# Tuning a minibinder against a nuclease-like domain

Our target was a protein from Candidatus Yanofskybacteria containing a Phage-Barnase-EndoU-ColicinE5/D-RelE like nuclease 3 domain. The sequence used may represent just one domain of it.

Target sequence: MTNEEFDKFKLEFEARYKLIGEIRCPYFQEPVIFNAKGLEHLKFMRKHHARTIEEQTVRIKLFPLAQEIINTTRTIQGISHTHHFEVERTNQRSETKLLPVSYYEFVAILNEKRVRVVVKQISNGPKFFWSVIPFWKIDKNNNRWKMNYGNPELD

The starting design, a helical minibinder of 66 residues: NEVIREIVDWAMWLYINQGFTESTAIAFVRYMASQFPDITPEELEELERELRRAIRRERRRRRRRQ

In silico complex, binder last:
Amino acid sequence: MTNEEFDKFKLEFEARYKLIGEIRCPYFQEPVIFNAKGLEHLKFMRKHHARTIEEQTVRIKLFPLAQEIINTTRTIQGISHTHHFEVERTNQRSETKLLPVSYYEFVAILNEKRVRVVVKQISNGPKFFWSVIPFWKIDKNNNRWKMNYGNPELD
Amino acid sequence: NEVIREIVDWAMWLYINQGFTESTAIAFVRYMASQFPDITPEELEELERELRRAIRRERRRRRRRQ
């Protein structure tokens, strides 16, 4: 895929993403929103660290499965509560604060393939889409999955 | 090797059932292979060739059914 083809593919996806708004999740019995933070995280692992074109392409292509998983799941596979520096905006001002953050992990098996979806919540705010990735069982005698080890913020 | 076969099998499932194009299935193989440091560049080339052969076979099957 050329850079021009990828840019068009990504722009079309972003337009569709912005139309979603929210999806009800049976596990939470409340909505999960699809906001700018989730869209940015499909493109960047962290500030100033863009994902490769291949990784972005895969995540964008898997995204419809993330919507389906969130909209249908009645079970959860992991919950992590921690603190992370987040930007909070007040009165046209931004501050970075250390806030409580929760990550909710859903793993679906579709025809023997695993997909992991992460939903994030900052403090008592809305739950929002954070990540979708292929999920592979880690062989303890081989190498770790970079995306699966110890940090759902970077997944 | 078993990991290599599973990556190709997964890519083909995505191609057949999830609307992946050949280009996107190749991107998937490259991304998944990058998660296994033991996969050599030569093995990655073989993965891509195997994937392209499987996609050609699937396209022939679809034409015969239509």
């Amino acid at each position: 895929m050329t850079n021009e083809e990828f840019d068009k593919f990504k722009l079309e996806f972003e337009a569709r993403y912005k139309l979603i708004g929210e999806i009800r999740c049976p596990y939470f019995q409340e909505p999960v929103i699809f906001n700018a933070k989730g869209l940015e995280h499909l493109k960047f692992m962290r500030k100033h660290h863009a994902r490769t074109i291949e990784e972005q392409t895969v995540r964008i292509k898997l995204f419809p499965l993330a919507q389906e998983i969130i909209n249908t799941t009645r079970t959860i596979q992991g919950i992590s509560h921690t603190h992370h520096f987040e930007v909070e905006r007040t009165n046209q001002r931004s501050e970075t604060k250390l806030l409580p953050v929760s990550y909710y992990e859903f793993v679906a098996i579709l025809n023997e393939k695993r997909v992991r979806v992460v939903v994030k919540q900052i403090s008592n705010g809305p739950k929002f889409f954070w990540s979708v990735i292929p999920f592979w069982k880690i062989d303890k005698n081989n190498n770790r999955w970079k995306m699966n080890y110890g940090n759902p913020e970077l997944d | 090797n078993e990991v290599i076969r599973e990556i190709v099998d997964w890519a083909m499932w995505l191609y057949i059932n999830q609307g992946f194009t050949e280009s996107t299935a190749i991107a998937f193989v490259r991304y998944m292979a990058s998660q296994f440091p033991d996969i050599t560049p030569e093995e990655l080339e073989e993965l891509e060739r195997e994937l392209r052969r499987a996609i050609r076979r699937e396209r022939r099957r679809r034409r015969r059914r239509q």

The site on the target had a helical side, where V58 and L62 lay among the charged E54, E55 and K61. Beside it were strands carrying K113, R114, P134 and W136, and a loop carrying R144 and W145.

All structures and binding effects here were predicted by computer, not measured in a laboratory. A script chose the substitutions, and each mutant was compared with its parent, the best design up to that point.

## 1. D9V

We began on the binder's first helix, where D9 formed a salt bridge with target K113. The predicted verdict on D9V was a severely impaired binder. No reliable bound arrangement emerged. Valine cannot pair with a lysine's charge and suits helices poorly, so either property might have mattered.

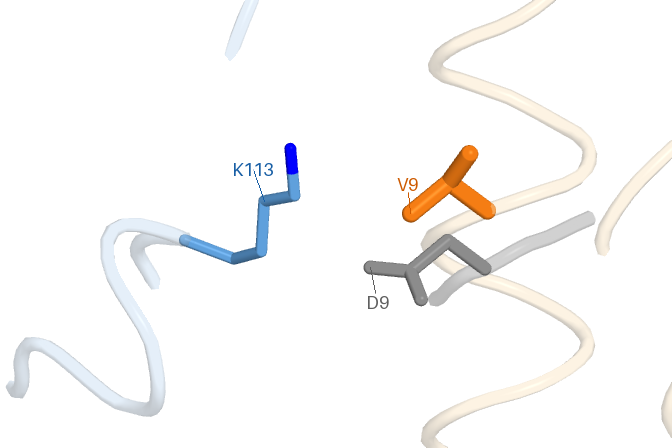
D9V beside target K113, with the old side chain in gray, the new one in orange and the target's residues in blue. Each close-up shows one of several predicted models, with close polar atoms joined by dashes; the text goes by what most predictions agree on, which may be fewer bonds.

## 2. L14I

Further along that helix, binder L14 only grazed target L62. Swapping in isoleucine was predicted to leave a far weaker binder, which could not be placed on the target with confidence. So faint a contact hardly explained this; perhaps isoleucine's branching near the backbone disturbed the helix.

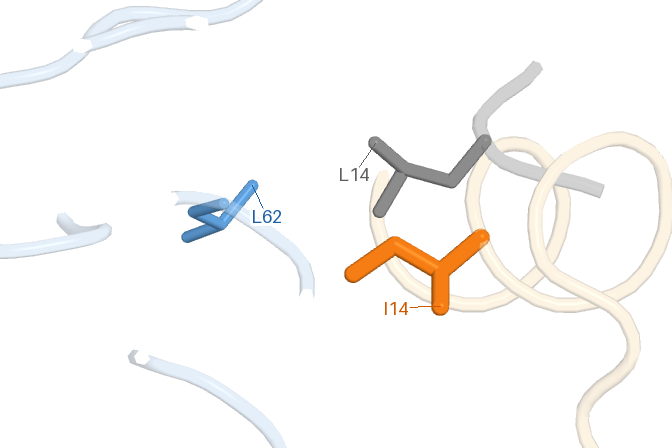
L14I beside target L62.

## 3. F20W

In the loop after the first helix, binder F20 rested against target K61. The F20W mutant was a keeper, predicted to bind far better, and became the parent. W20 reached target V58 and L62 as well as K61, while binder R30 gained a salt bridge to target E54. The larger ring probably covered more of this hydrophobic patch.

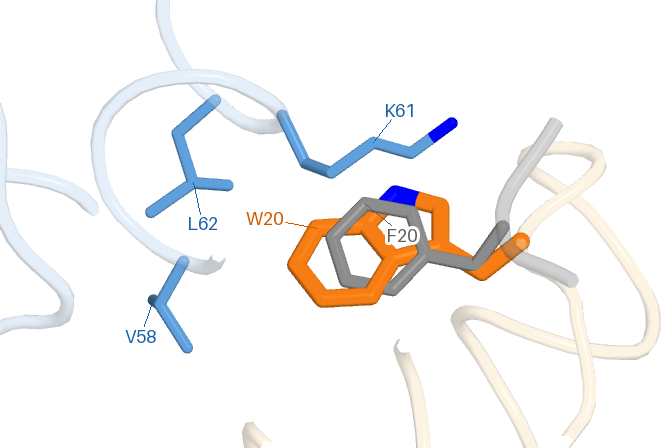
F20W with target V58, K61 and L62.

## 4. W20F+F36L

This mutant changed binder W20, on target V58, K61 and L62, and binder F36, a loop residue on target W136 and W145. With both introduced, the computed verdict was a large impairment. F20 touched only K61, and L36 only W136. Undoing the previous gain probably hurt, though the share due to F36L remained unknown.

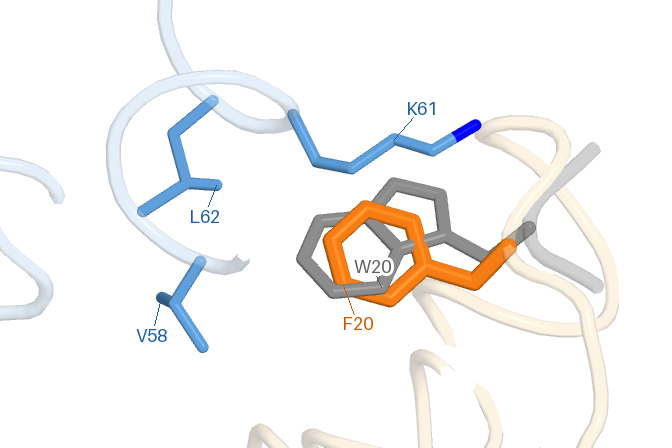
W20F with target V58, K61 and L62.

## 5. A27Q+F36L

Binder A27, in the second helix, lay against target E54 and T57, and binder F36 against target W136 and W145. A27Q+F36L behaved in the predictions as a badly compromised binder. It had no dependable placement, so there were no contacts to explain the loss or apportion it.

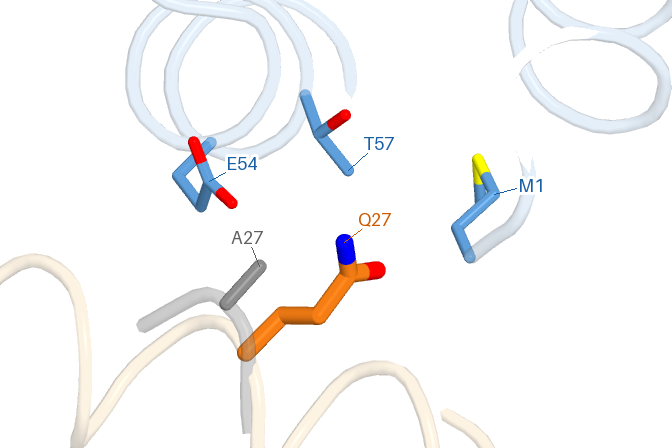
A27Q with target M1, E54 and T57.

## 6. A27I

Next, that alanine facing target E54 and T57 changed alone. The predicted verdict on A27I was an equivalent binder, and the parent stayed. I27 added target M1, and binder D9 gained a salt bridge to target K113. However, binder T24 lost target T57 and binder R30 lost target E54, so gains and losses may have cancelled.

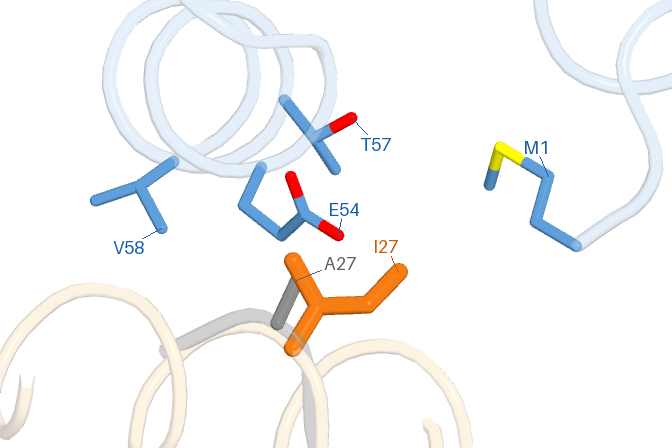
A27I with target M1, E54, T57 and V58.

## 7. W20F+F36I

Again, binder W20 started on target V58, K61 and L62, and binder F36 on target W136 and W145. Swapping in W20F+F36I was expected to leave a much weaker binder. F20 kept only K61, and I36 moved to target R144. New contacts from binder P37 to target K146 and binder E43 to target R144 apparently could not replace the aromatic packing.

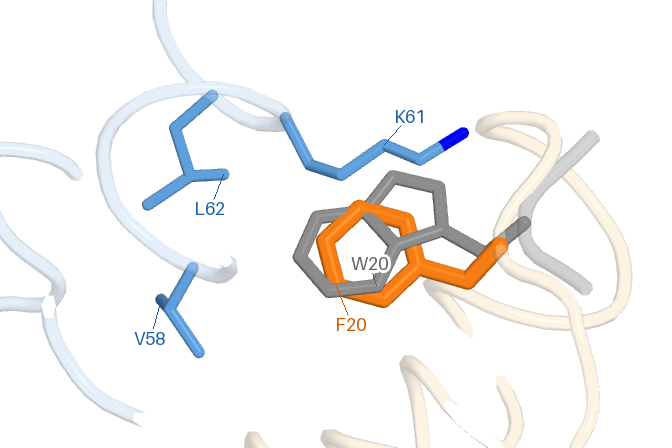
W20F beside target V58, K61 and L62.

## 8. T24D+L51V

Binder T24, in the second helix, touched target T57 and K61, while L51, in the third, had no lasting target contact. T24D+L51V was one to keep, predicted to bind better, and both substitutions were carried forward. D24 formed a salt bridge with K61, V51 stayed out of the interface, and binder Y31 lost target P134. The charge pair was a plausible cause, but neither substitution was tested alone.

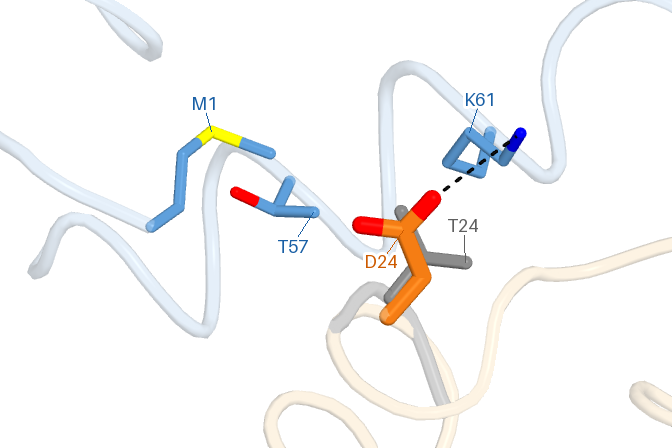
T24D with target M1, T57 and K61.

## 9. Y31W

Later in the second helix, binder Y31 met target E54, E55, V58 and M147. With Y31W introduced, the verdict for predicted binding was essentially no change, so tyrosine stayed. W31 left E54, hydrogen-bonded to E55 and added target R59, I133 and P134. The contacts did not explain why this wider reach brought no benefit.

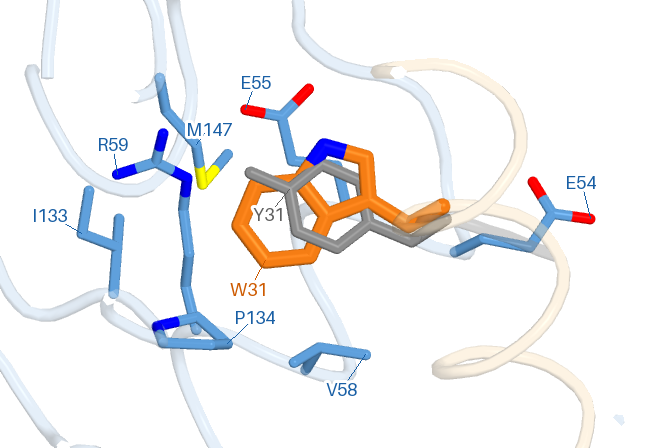
Y31W with target E54, E55, V58, R59, I133, P134 and M147.

## 10. I7P

Back in the first helix, binder I7 leaned on target W136. I7P was modelled as a severely compromised binder, without a trustworthy bound structure. Proline lacks the backbone hydrogen that helical bonding requires, so it probably distorted this helix.

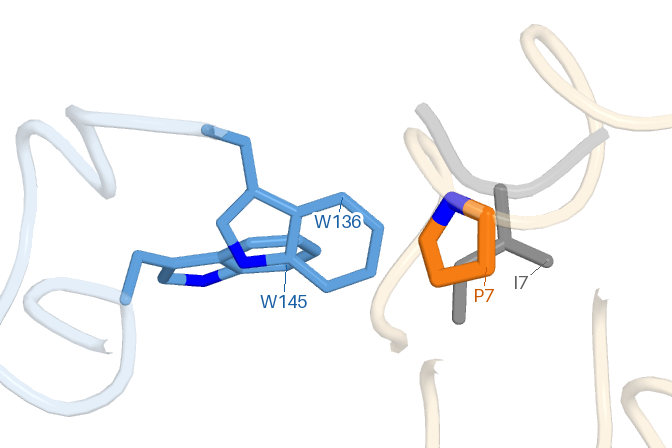
I7P with target W136 and W145.

## 11. W10Y

One turn along, binder W10 lay across target K113, R114, P134 and W136. The W10Y mutant was a keeper, with better predicted binding, and became the parent. Y10 still packed against K113, P134 and W136, and now hydrogen-bonded to the R114 backbone. Tyrosine probably suited this spot by offering both a ring and a hydroxyl. Among the shifts elsewhere, binder Y31, M32 and Q35 gained target P134, W145 and Y149, respectively, while binder F36 left W136.

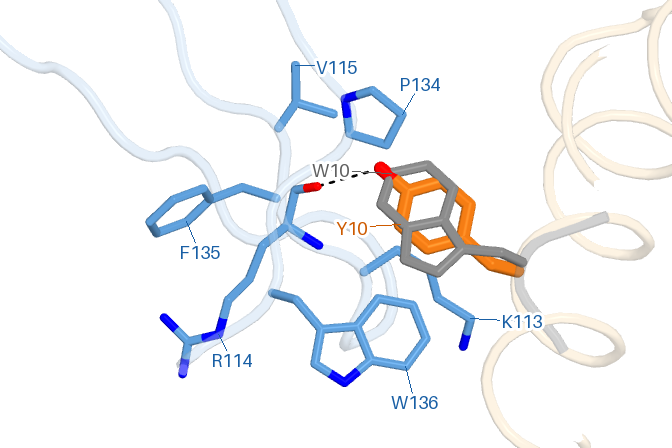
W10Y with target K113, R114, P134 and W136.

## 12. Y10P

Binder Y10, with its packing and its bond to target R114, then became proline. The computed verdict was a heavily impaired binder. P10 retained only target K113 and W136, while binder E6 traded W136 for a salt bridge to K113, and binder W13 lost K113. Helix distortion likely compounded the loss of ring and hydroxyl.

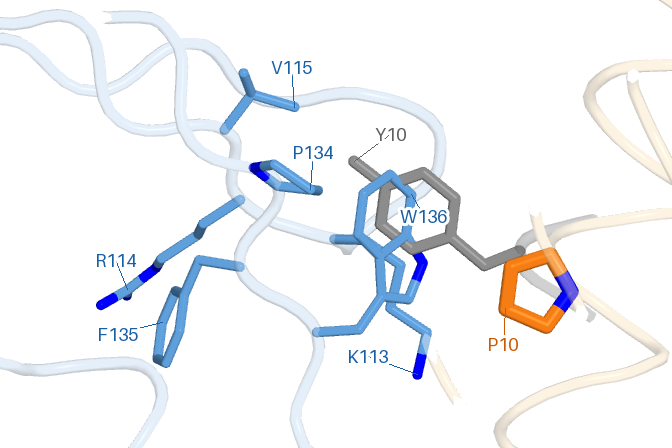
Y10P with target K113, R114, P134 and W136.

## 13. V3I

Near the start of the first helix, binder V3 had no consistent contact with the target. Swapping in isoleucine was predicted to leave an about equally good binder, and valine stayed. I3 reached target W136 and W145, and binder Y10 and F36 added contacts. Those gains may have been offset as binder M32 and Q35 lost target W145 and Y149.

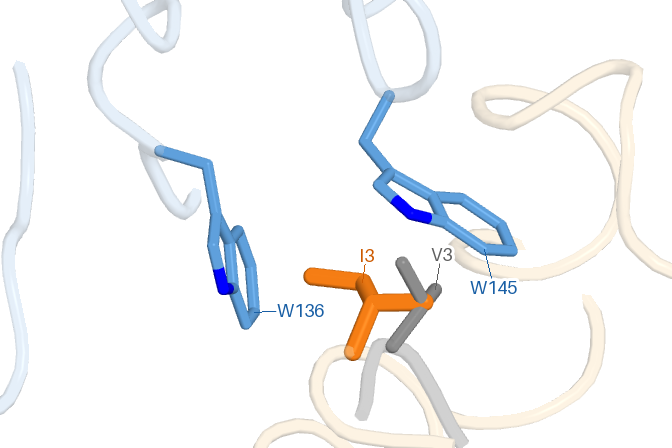
V3I with target W136 and W145.

## 14. W20D

We returned to binder W20, on target V58, K61 and L62. The W20D mutant was one to drop, predicted to bind far worse. D20 made a salt bridge with K61 but abandoned V58 and L62, and binder R30 lost its bridge to target E54. A charge pair seemed a poor substitute for hydrophobic coverage here.

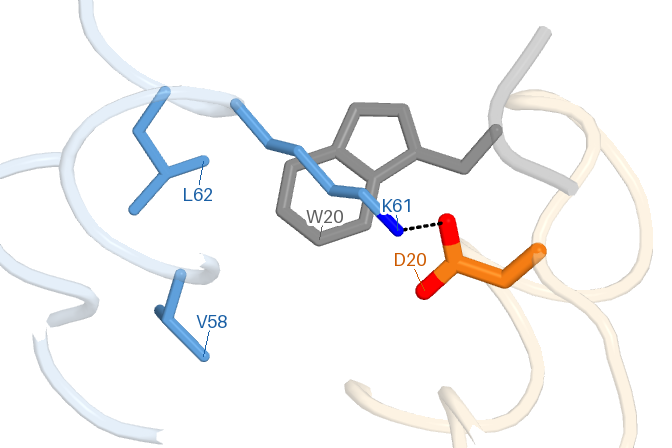
W20D with target V58, K61 and L62.

## 15. Y10F

Y10F removed just the hydroxyl from binder Y10, the hydrogen-bond partner of the target's R114 backbone. With it introduced, the predicted verdict was impairment. F10 kept the packing on target K113, P134 and W136 but lost that bond, our cleanest evidence that the hydroxyl probably contributed.

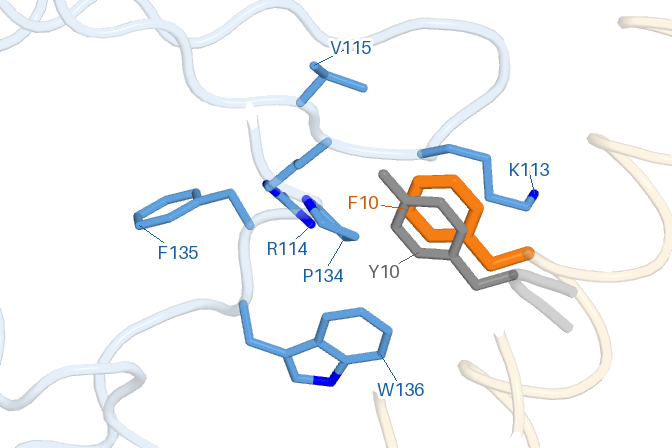
Y10F with target K113, R114, P134 and W136.

## 16. Y10N+A27Q

Here binder Y10, on target K113, R114, P134 and W136, changed along with binder A27, on target E54 and T57. The mutant behaved computationally as a greatly compromised binder. The binder shifted position, and its R30 lost E54. N10 held only K113, with a hydrogen bond, while Q27 kept alanine's partners. Losing the ring plausibly hurt, although A27Q could also have contributed.

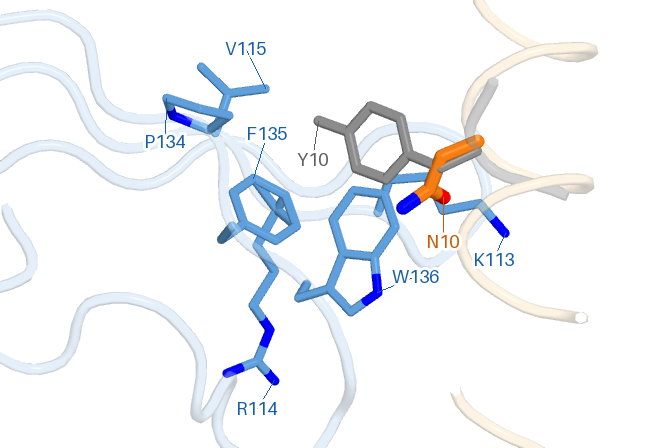
Y10N with target K113, R114, P134 and W136.

## 17. E6D+Y10N

Binder E6, in the first helix, packed against and hydrogen-bonded to target W136, which binder Y10 also touched as it spanned the strands. The predicted verdict on E6D+Y10N was a strongly impaired binder. The binder shifted again, with D6 just brushing target K137 and N10 touching only target K113. Both shorter side chains may have lacked the necessary reach, but their effects could not be separated.

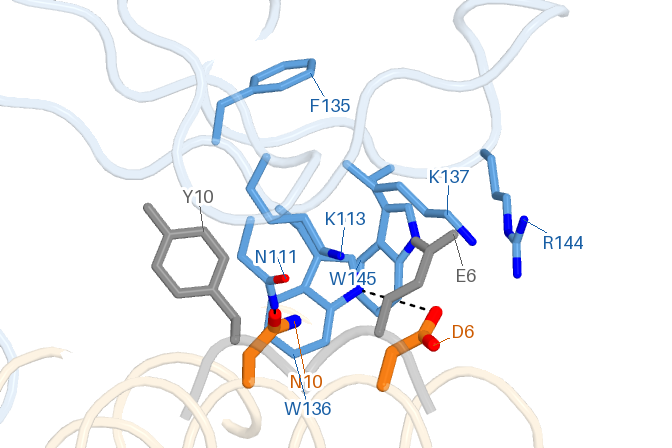
E6D+Y10N with target residues including K113, W136 and K137.

## 18. Y31L

In this parent, binder Y31 contacted target E54, E55, V58 and P134. Swapping in leucine was predicted to leave a weaker binder. L31 kept E55 and V58 and added target M147, but lost E54 and P134, and binder R30 lost its salt bridge. Since tryptophan had been tolerated, the position seemed to prefer a broad aromatic face.

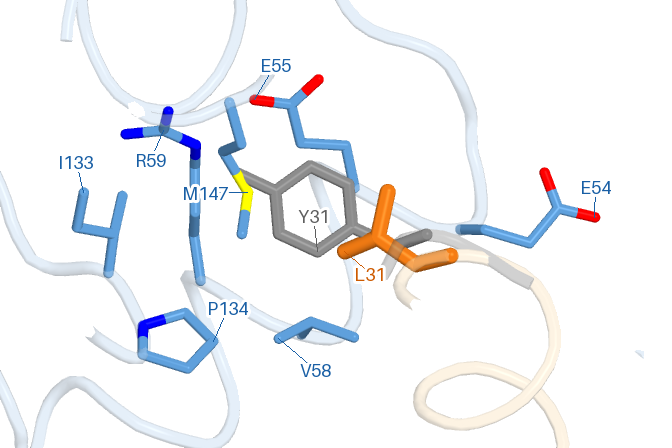
Y31L with target E54, E55, V58, P134 and M147.

## 19. L14M+F36W

Binder L14 skimmed target L62, while binder F36 now rested on target R144 and W145. L14M+F36W was dropped, with worse predicted binding. M14 reached target L65, but W36 scarcely met R144. Binder W20 also lost target V58, and binder R30 its salt bridge. Either larger side chain might have unsettled the fit.

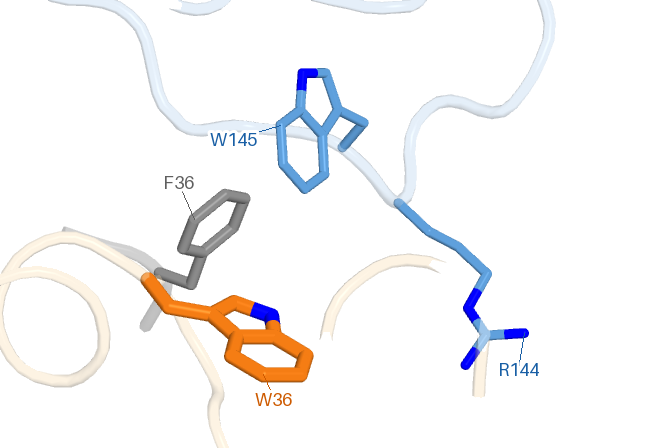
F36W with target R144 and W145.

## What this target wanted

The best design carried W10Y+F20W+T24D+L51V. It had a confidently modelled interface and was predicted to bind far better than the starting design.

Final sequence: NEVIREIVDYAMWLYINQGWTESDAIAFVRYMASQFPDITPEELEELEREVRRAIRRERRRRRRRQ

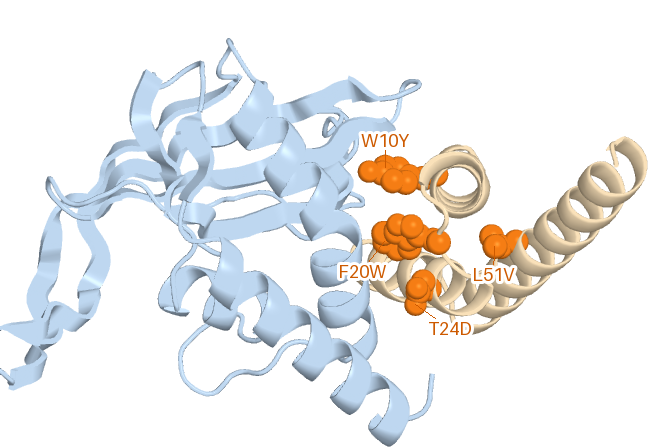
The final complex, with the target in pale blue, the binder in pale orange and the side chains that differ from the start as orange spheres.

The predictions favored two aromatic anchors on the binder. One was tryptophan at position 20, covering target V58, K61 and L62. The other was tyrosine at 10, lying on the target's strands and bonding to its R114 backbone. Binder position 31 did best with an aromatic ring too, with tyrosine and tryptophan about equal.

Around these rings, the favored design paired binder D24 with target K61, binder R30 with target E54, and binder E6 with target W136. It also kept binder F36 against the target's loop. The individual worth of these contacts was never isolated.

The predictions argued against proline in the first helix, valine at 9, isoleucine at 14, and smaller residues in place of W20, Y10 or Y31. Extra bulk at 3, 27 or 31 added contacts without improving predicted binding. What the predictions favored was a ring fitted to each hydrophobic patch, with polar groups placed where the target offered a partner.